The target is a virion structural protein from an unclassified Caudoviricetes virus.

Target sequence: MLRDRTIVIDSKEEFYDKYVRYMTTQILRDIRSEMELDDYGGNYANVKYDSSGAAWFEIHVSHILTKELKLSLREAMGKHGWLIEIIDEASPTNETGESIVTRIKIYLTHGELVR

Starting minibinder: NRQRERLIEARRTTRGMIRILRRIVEEEGGNPDLLRVLDLLESVLEDLFDEYLAVDSPIEHAQATSVAIHLFDFYSVEYFGYSYDEVLEMLRRQ

In silico complex, binder last:
């Protein structure tokens, strides 16, 4: 046995909440890492715009997120002032049900150009 | 529906992997706290499988499969020192 210690976990809810907090932390680290890698003198390859003038950065995450994880992530990002939108997409080949991808839109400007 | 089938297979695989971890704990002296962790892990995973197999949504089935794998991996590493892949390899060698 590689680990032998006294363990105190009292409920299924506590069990799941610990996992949700852990996963949220890992996803936040992934987001930070991707944003840092894309910041080469303003060469954000994934900055997108729409007709309202909103601008956002898009990141693909390696995890498929449940409702609870999405809420936790939105709350954590919102705490630091980031508005995000989390989108699960079927790929064009998903007619067979093979591919689900998740992308996160992180808004750089939301209504500045609309004002 | 391939995502539903993958979720059903994840349920079977996870049940087998929990049996392996339980056997390891019992062979090493039957630490009651570790057996309780396995009981909670099994209960949480079974609730997840029950909930998501009741929905007719490939996206939700894929979400449940991913959660099951990552939840198992997290607790297996934390309390037993084995990754998901390591326990899966043990299961495949039976």
């Amino acid at each position: 046995m590689l680990r032998d210690r006294t363990i105190v976990i009292d409920s299924k809810e506590e069990f799941y909440d610990k996992y949700v907090r852990y996963m949220t932390t890992q996803i936040l680290r992934d987001i930070r890492s991707e944003m840092e890698l894309d910041d080469y003198g303003g060469n954000y390859a994934n900055v997108k715009y729409d007709s309202s003038g909103a601008a956002w950065f898009e990141i693909h995450v390696s995890h498929i997120l449940t409702k609870e994880l999405k809420l936790s992530l939105r709350e954590a990002m919102g705490k630091h002032g980031w508005l995000i939108e989390i989108i699960d997409e079927a790929s064009p080949t998903n007619e067979t049900g093979e591919s689900i991808v998740t992308r996160i839109k992180i808004y750089l400007t939301h209504g500045e150009l609309v004002r | 529906n391939r995502q539903r089938e993958r979720l059903i297979e994840a349920r079977r695989t996870t049940r087998g992997m929990i049996r392996i971890l339980r056997r390891i704990v019992e062979e090493e002296g039957g630490n009651p706290d570790l057996l309780r962790v396995l009981d909670l892990l099994e209960s949480v995973l079974e609730d997840l499988f029950d909930e998501y197999l009741a929905v007719d949504s490939p996206i939700e089935h894929a979400q449940a499969t991913s959660v099951a794998i990552h939840l198992f991996d997290f607790y297996s590493v934390e309390y037993f020192g084995y990754s998901y892949d390591e326990v899966l390899e043990m299961l495949r060698r039976q």

Every structure and outcome here was computed, with no lab measurement behind it.

Within the binder, Val37→Phe/Ser43→Gln/Gln63→Met decreased the predicted affinity for the target. Phe37 added contact with the target's Ile9, but Gln43 lacked the serine's hydrogen bond to target Lys12. On the third helix, Gln63 had hydrogen-bonded to the target's Asp88 and Leu65 backbone, and methionine kept only part of its packing. The lost polar contacts may have outweighed the added grease, though no single replacement could be blamed.

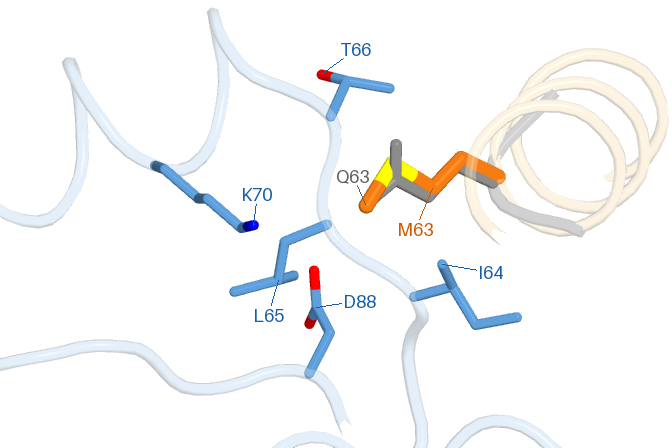
Gln63→Met, with the old side chain gray, the new one orange, and target residues including Leu65 and Asp88 blue. Throughout, dashed lines are the polar contacts of just the one model drawn; some don't hold up in repeat predictions, and the text doesn't count them.

With Leu40→Ala/Tyr75→Asn, the complex was predicted to form far less readily. Both original residues had rested against the target's Ile9 and Phe15, and Tyr75 had also hydrogen-bonded to the Phe15 backbone. The mutant could not be placed reliably, perhaps because two smaller side chains left that hydrophobic patch uncovered.

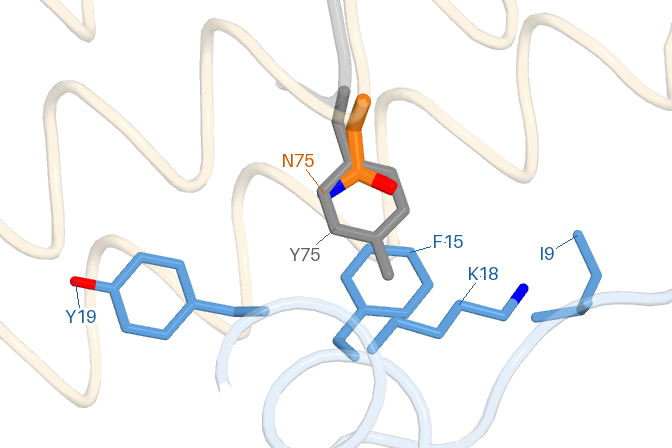
Tyr75→Asn beside target Ile9, Phe15, Lys18 and Tyr19.

Following Asp33→Glu/His70→Tyr, the binder was expected to bind less tightly. Asp33 had only grazed target Thr6, whereas His70 had lain against target Tyr19 and hydrogen-bonded to His63. A larger ring may have fitted poorly there, but the mutant's placement was too uncertain to tell.

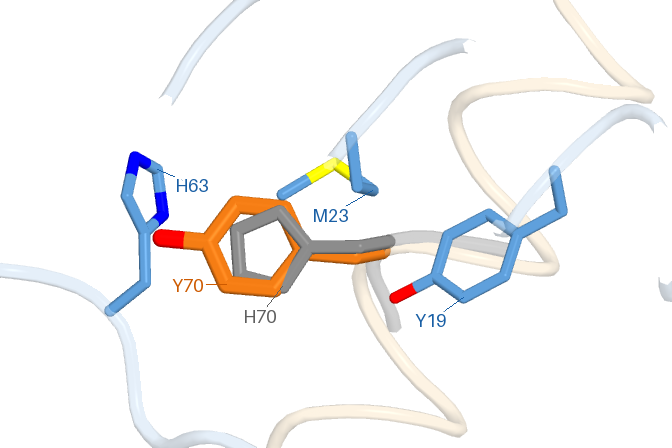
His70→Tyr near target Tyr19, Met23 and His63.

Leu40→Phe/Val67→Glu/Leu71→Thr left the predicted hold on the target far looser, with no dependable binding geometry. Leu40 had covered the target's Ile9 and Phe15, while Val67 and Leu71 had both met its Tyr19. Putting a charge and a small polar group against that aromatic ring was plausibly costly, and the bulkier Phe40 may have contributed.

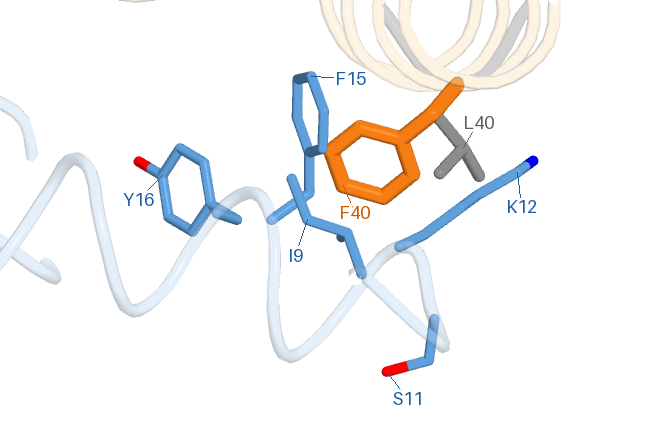
Leu40→Phe, overlaid on the earlier design's pose, near target Ile9, Lys12 and Phe15.

The Gln3→Asn/Phe74→Asp/Val77→Gln change sharply decreased the computed affinity, and the model settled on no clear arrangement. Gln3 had hydrogen-bonded to the backbone of target Gly97, and Val77 had made no lasting contact. Phe74 was the likeliest suspect, since a short, charged aspartate could hardly imitate its ring's packing against the target's Lys18, Tyr19 and Tyr22.

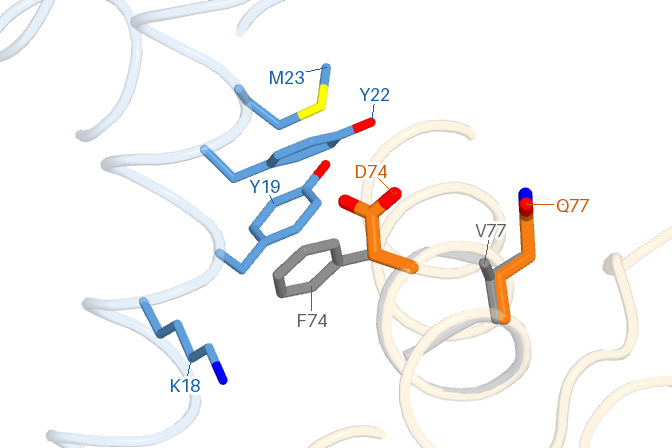
Phe74→Asp/Val77→Gln, overlaid on the earlier design's pose, with target Lys18, Tyr19, Tyr22 and Met23.

When the binder underwent Ala62→Glu/Gln63→Phe, the complex was expected to form much less readily. Ala62 had brushed the target's Ile64 and Ile100, an unpromising setting for a charge, and phenylalanine could not supply Gln63's hydrogen bonds. Either could explain why no convincing complex emerged.

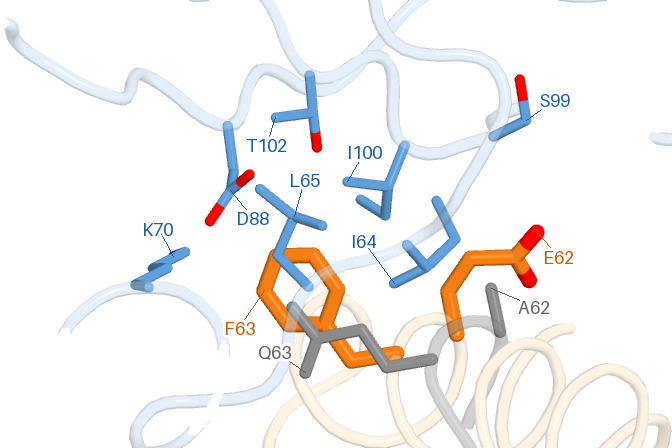
Ala62→Glu/Gln63→Phe near target Ile64, Leu65, Asp88 and Ile100.

After Val25→Ala/Leu40→Met, binding was predicted to be less tight. Position 25 stayed clear of the target. Met40 kept contact with target Phe15 but traded Ile9 for Ser11 and Lys12, and the binder's Ser43 stopped packing against that lysine. Branched leucine may have suited the patch better, although Ala25 could also have weakened the binder's own fold.

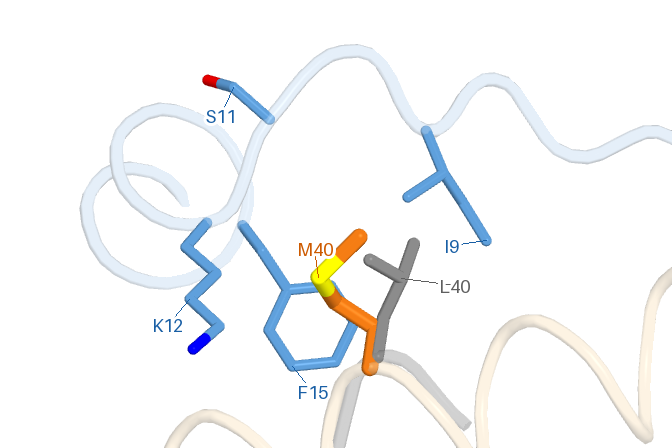
Leu40→Met with target Ile9, Ser11, Lys12 and Phe15.

Val67→Ala made the modelled hold tighter, and this mutant became the incumbent. Valine had pressed against the target's Tyr19 and Thr66, which alanine only skimmed. Meanwhile the binder's Ser66 gained a hydrogen bond to the backbone of target Ile64, though Ser43 lost its packing on Lys12. The smaller side chain probably let the third helix seat more comfortably.

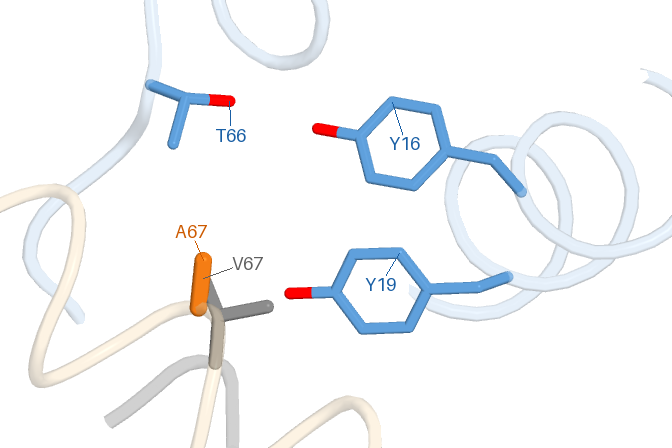
Val67→Ala beside target Tyr16, Tyr19 and Thr66.

Ala62→Leu did not appreciably alter the predicted affinity, so the incumbent stayed. Leucine extended alanine's contact with target Ile100 to Glu98 and Ser99, and the binder's Glu51 gained a salt bridge to target Lys67. However, the binder's Gln3 and Ser66 lost hydrogen bonds to the target backbone, and the gains and losses seemed to cancel.

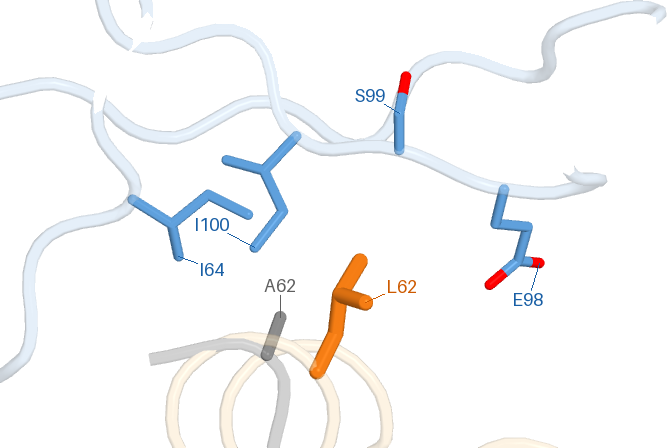
Ala62→Leu near target Ile64, Glu98, Ser99 and Ile100.

With Glu28→Asp/His70→Ser, the complex was predicted to form far more readily, and both replacements were carried forward. Neither residue at position 28 made steady contact with the target. His70 had been wedged among the target's Tyr19, Met23 and His63, hydrogen-bonding to the last. Serine kept the Met23 contact and hydrogen-bonded to Tyr19 instead. A compact hydroxyl may have fitted better, though this pair alone could not assign the credit.

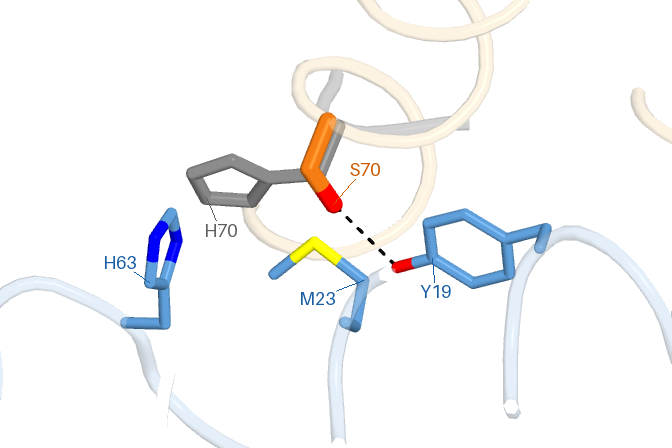
His70→Ser among target Tyr19, Met23 and His63.

Following Gln63→Asp, the binder was expected to bind far less tightly than the incumbent. Glutamine had lain along the target's Ile64, Leu65 and Thr66 and hydrogen-bonded to Asp88. Aspartate gave up those contacts and set a negative charge close to Asp88, while the binder's Ser66 lost its bond to the Ile64 backbone. Repulsion probably compounded the loss of a long hydrogen-bond donor.

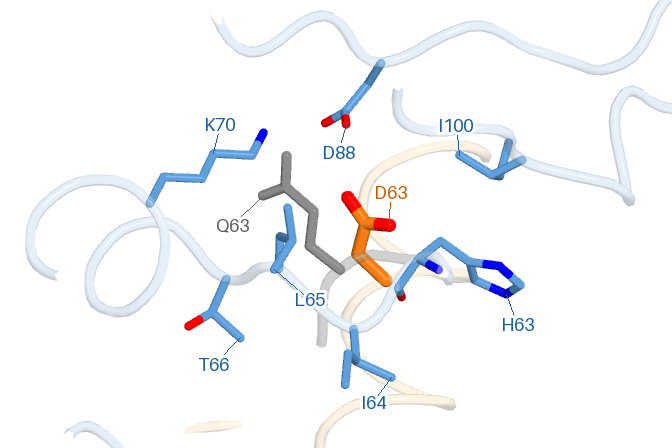
Gln63→Asp near target Ile64, Leu65, Thr66 and Asp88.

Ile59→Val left the predicted hold about as it was and was not kept. Both side chains rested against target Asp88, suggesting that isoleucine's extra carbon added little.

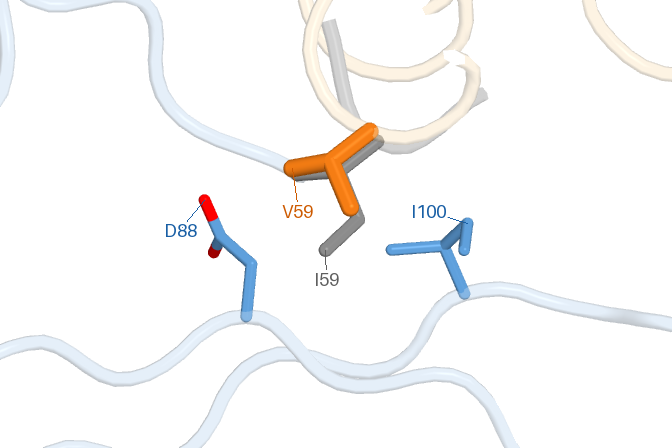
Ile59→Val with target Asp88 and Ile100.

Within the binder, Asp47→Ser/Ala67→Leu greatly decreased the computed affinity. Ser47 offered the target's Lys12 a hydrogen bond in place of a salt bridge. Leu67 restored packing on target Tyr19 and Thr66, much as the less favored valine had provided. Renewed crowding and the lost charge pair could each have contributed.

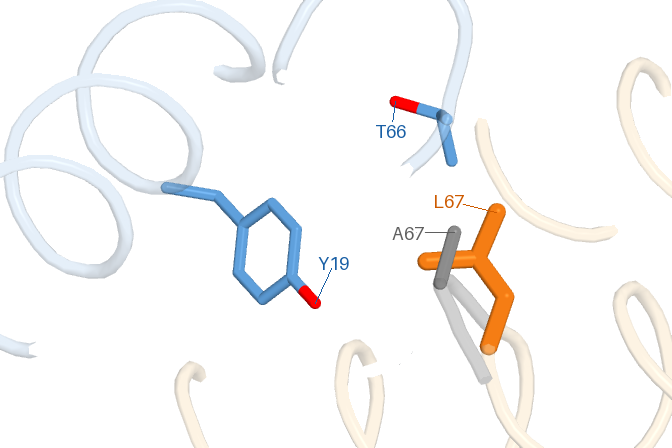
Ala67→Leu beside target Tyr19 and Thr66.

When the binder underwent Met17→Gln/Ile24→Val/Leu71→Met, the complex was expected to form more readily, making this mutant the incumbent. Position 17 stayed off the interface, and Val24 just reached target Leu2. Flexible Met71 spanned the target's Tyr16 and Tyr19, where leucine had met only Tyr19. Elsewhere, the binder's Asn31 and Asp33 gained hydrogen bonds to the backbone of target Arg5 and Ile7, and its Tyr52 met Thr66. The broader interface may explain the gain, which belonged to the three replacements together.

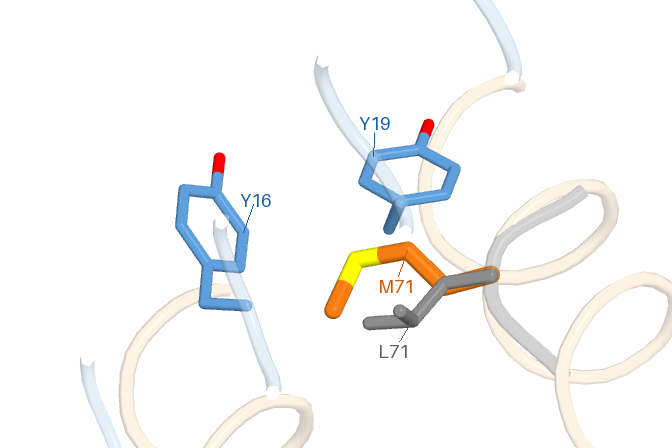
Leu71→Met with target Tyr16 and Tyr19.

After Leu41→Lys/Tyr75→Phe/Phe80→Ser, binding was predicted to be far weaker, and the binder's position became uncertain. Leu41 and Tyr75 had both covered target Phe15, while Phe80 had only grazed Leu2. The mutant brought a charge to the hydrophobic patch and removed the hydroxyl available to bond with the Phe15 backbone, both plausible penalties.

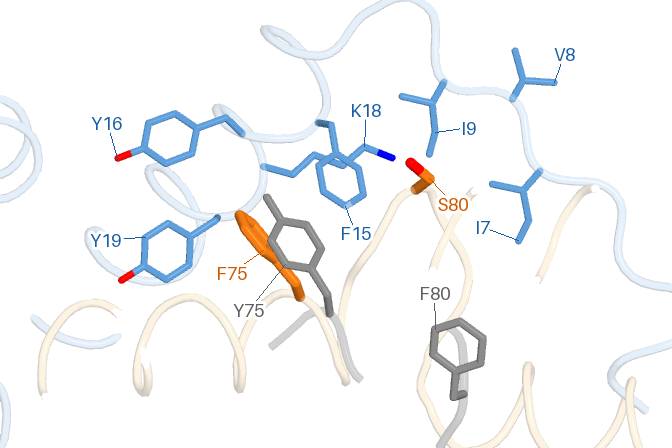
Tyr75→Phe/Phe80→Ser, overlaid on the earlier design's pose, near target Ile7, Phe15 and Tyr19.

Asp33→Asn left the modelled hold essentially unchanged, and the incumbent stood. Asparagine lost aspartate's packing and backbone hydrogen bond at target Ile7, and the binder's Asn31 let go of Arg5. In exchange, the binder's Arg36 bonded to the backbone of target Val8 and Asp10. This target loop apparently could be held in more than one way.

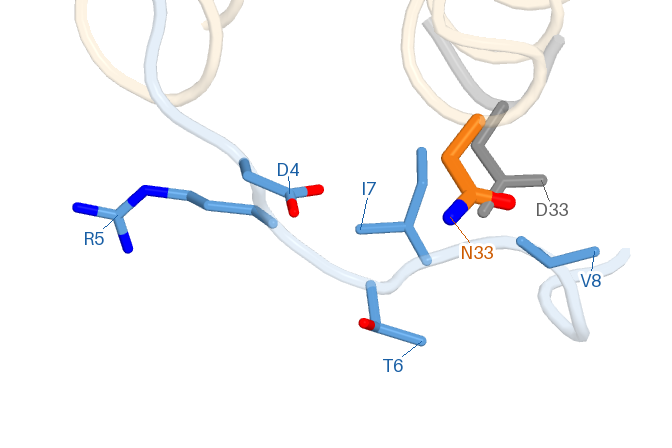
Asp33→Asn beside the target stretch from Asp4 to Val8.

The Ser70→His change decreased the predicted affinity and was not kept. The restored histidine touched target Met23 but lost serine's hydrogen bond to Tyr19, without recovering its old bond to His63. This lone reversal suggested that serine accounted for at least part of the earlier gain.

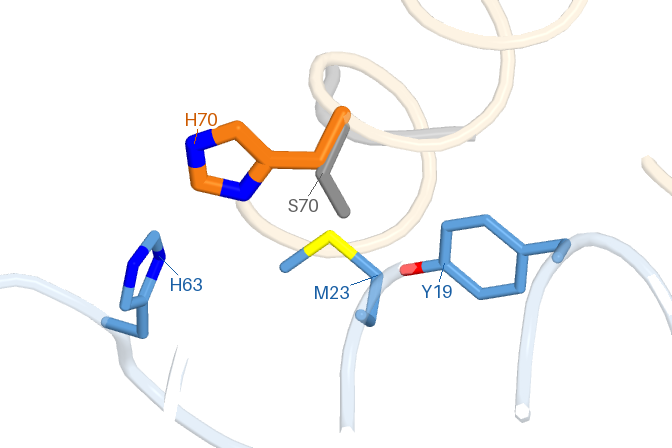
Ser70→His among target Tyr19, Met23 and His63.

The best design overall carried Met17→Gln/Ile24→Val/Glu28→Asp/Val67→Ala/His70→Ser/Leu71→Met. It had a confidently modelled interface and was predicted to bind far better than the starting design.

Final sequence: NRQRERLIEARRTTRGQIRILRRVVEEDGGNPDLLRVLDLLESVLEDLFDEYLAVDSPIEHAQATSAAISMFDFYSVEYFGYSYDEVLEMLRRQ

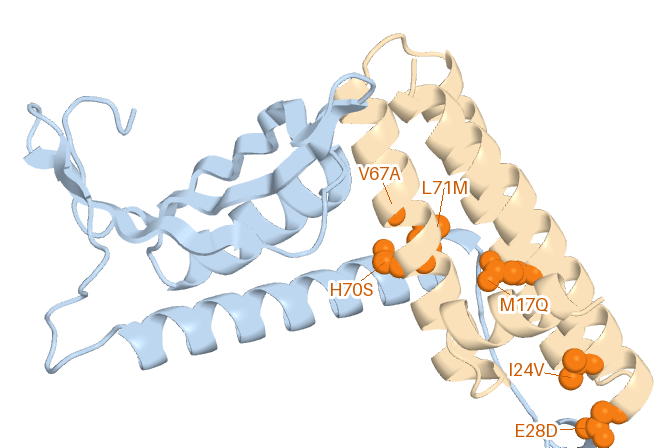
The whole final complex, with the target pale blue, the binder pale orange, and side chains that differ from the start as orange spheres.

The predictions favored a hydrophobic cover over the target's Ile9, Phe15, Tyr16 and Tyr19, supplied by the binder's Val37, Leu40, Leu41, Val44, Met71, Phe74 and Tyr75. Mutants that put charged or small polar residues into this cover fared very poorly, although each carried other replacements too. The favored polar contacts paired binder Gln63 with target Asp88, and binder Ser43 and Asp47 with target Lys12.

The clearest preferences, backed by single replacements, were for glutamine over aspartate at binder position 63 and for small residues facing target Tyr19: alanine at 67 and serine at 70. Positions 33, 59 and 62 tolerated modest changes. On these predictions, a design should avoid bulk at 67 and 70, negative charge beside target Asp88, and charge against the target's aromatic patch.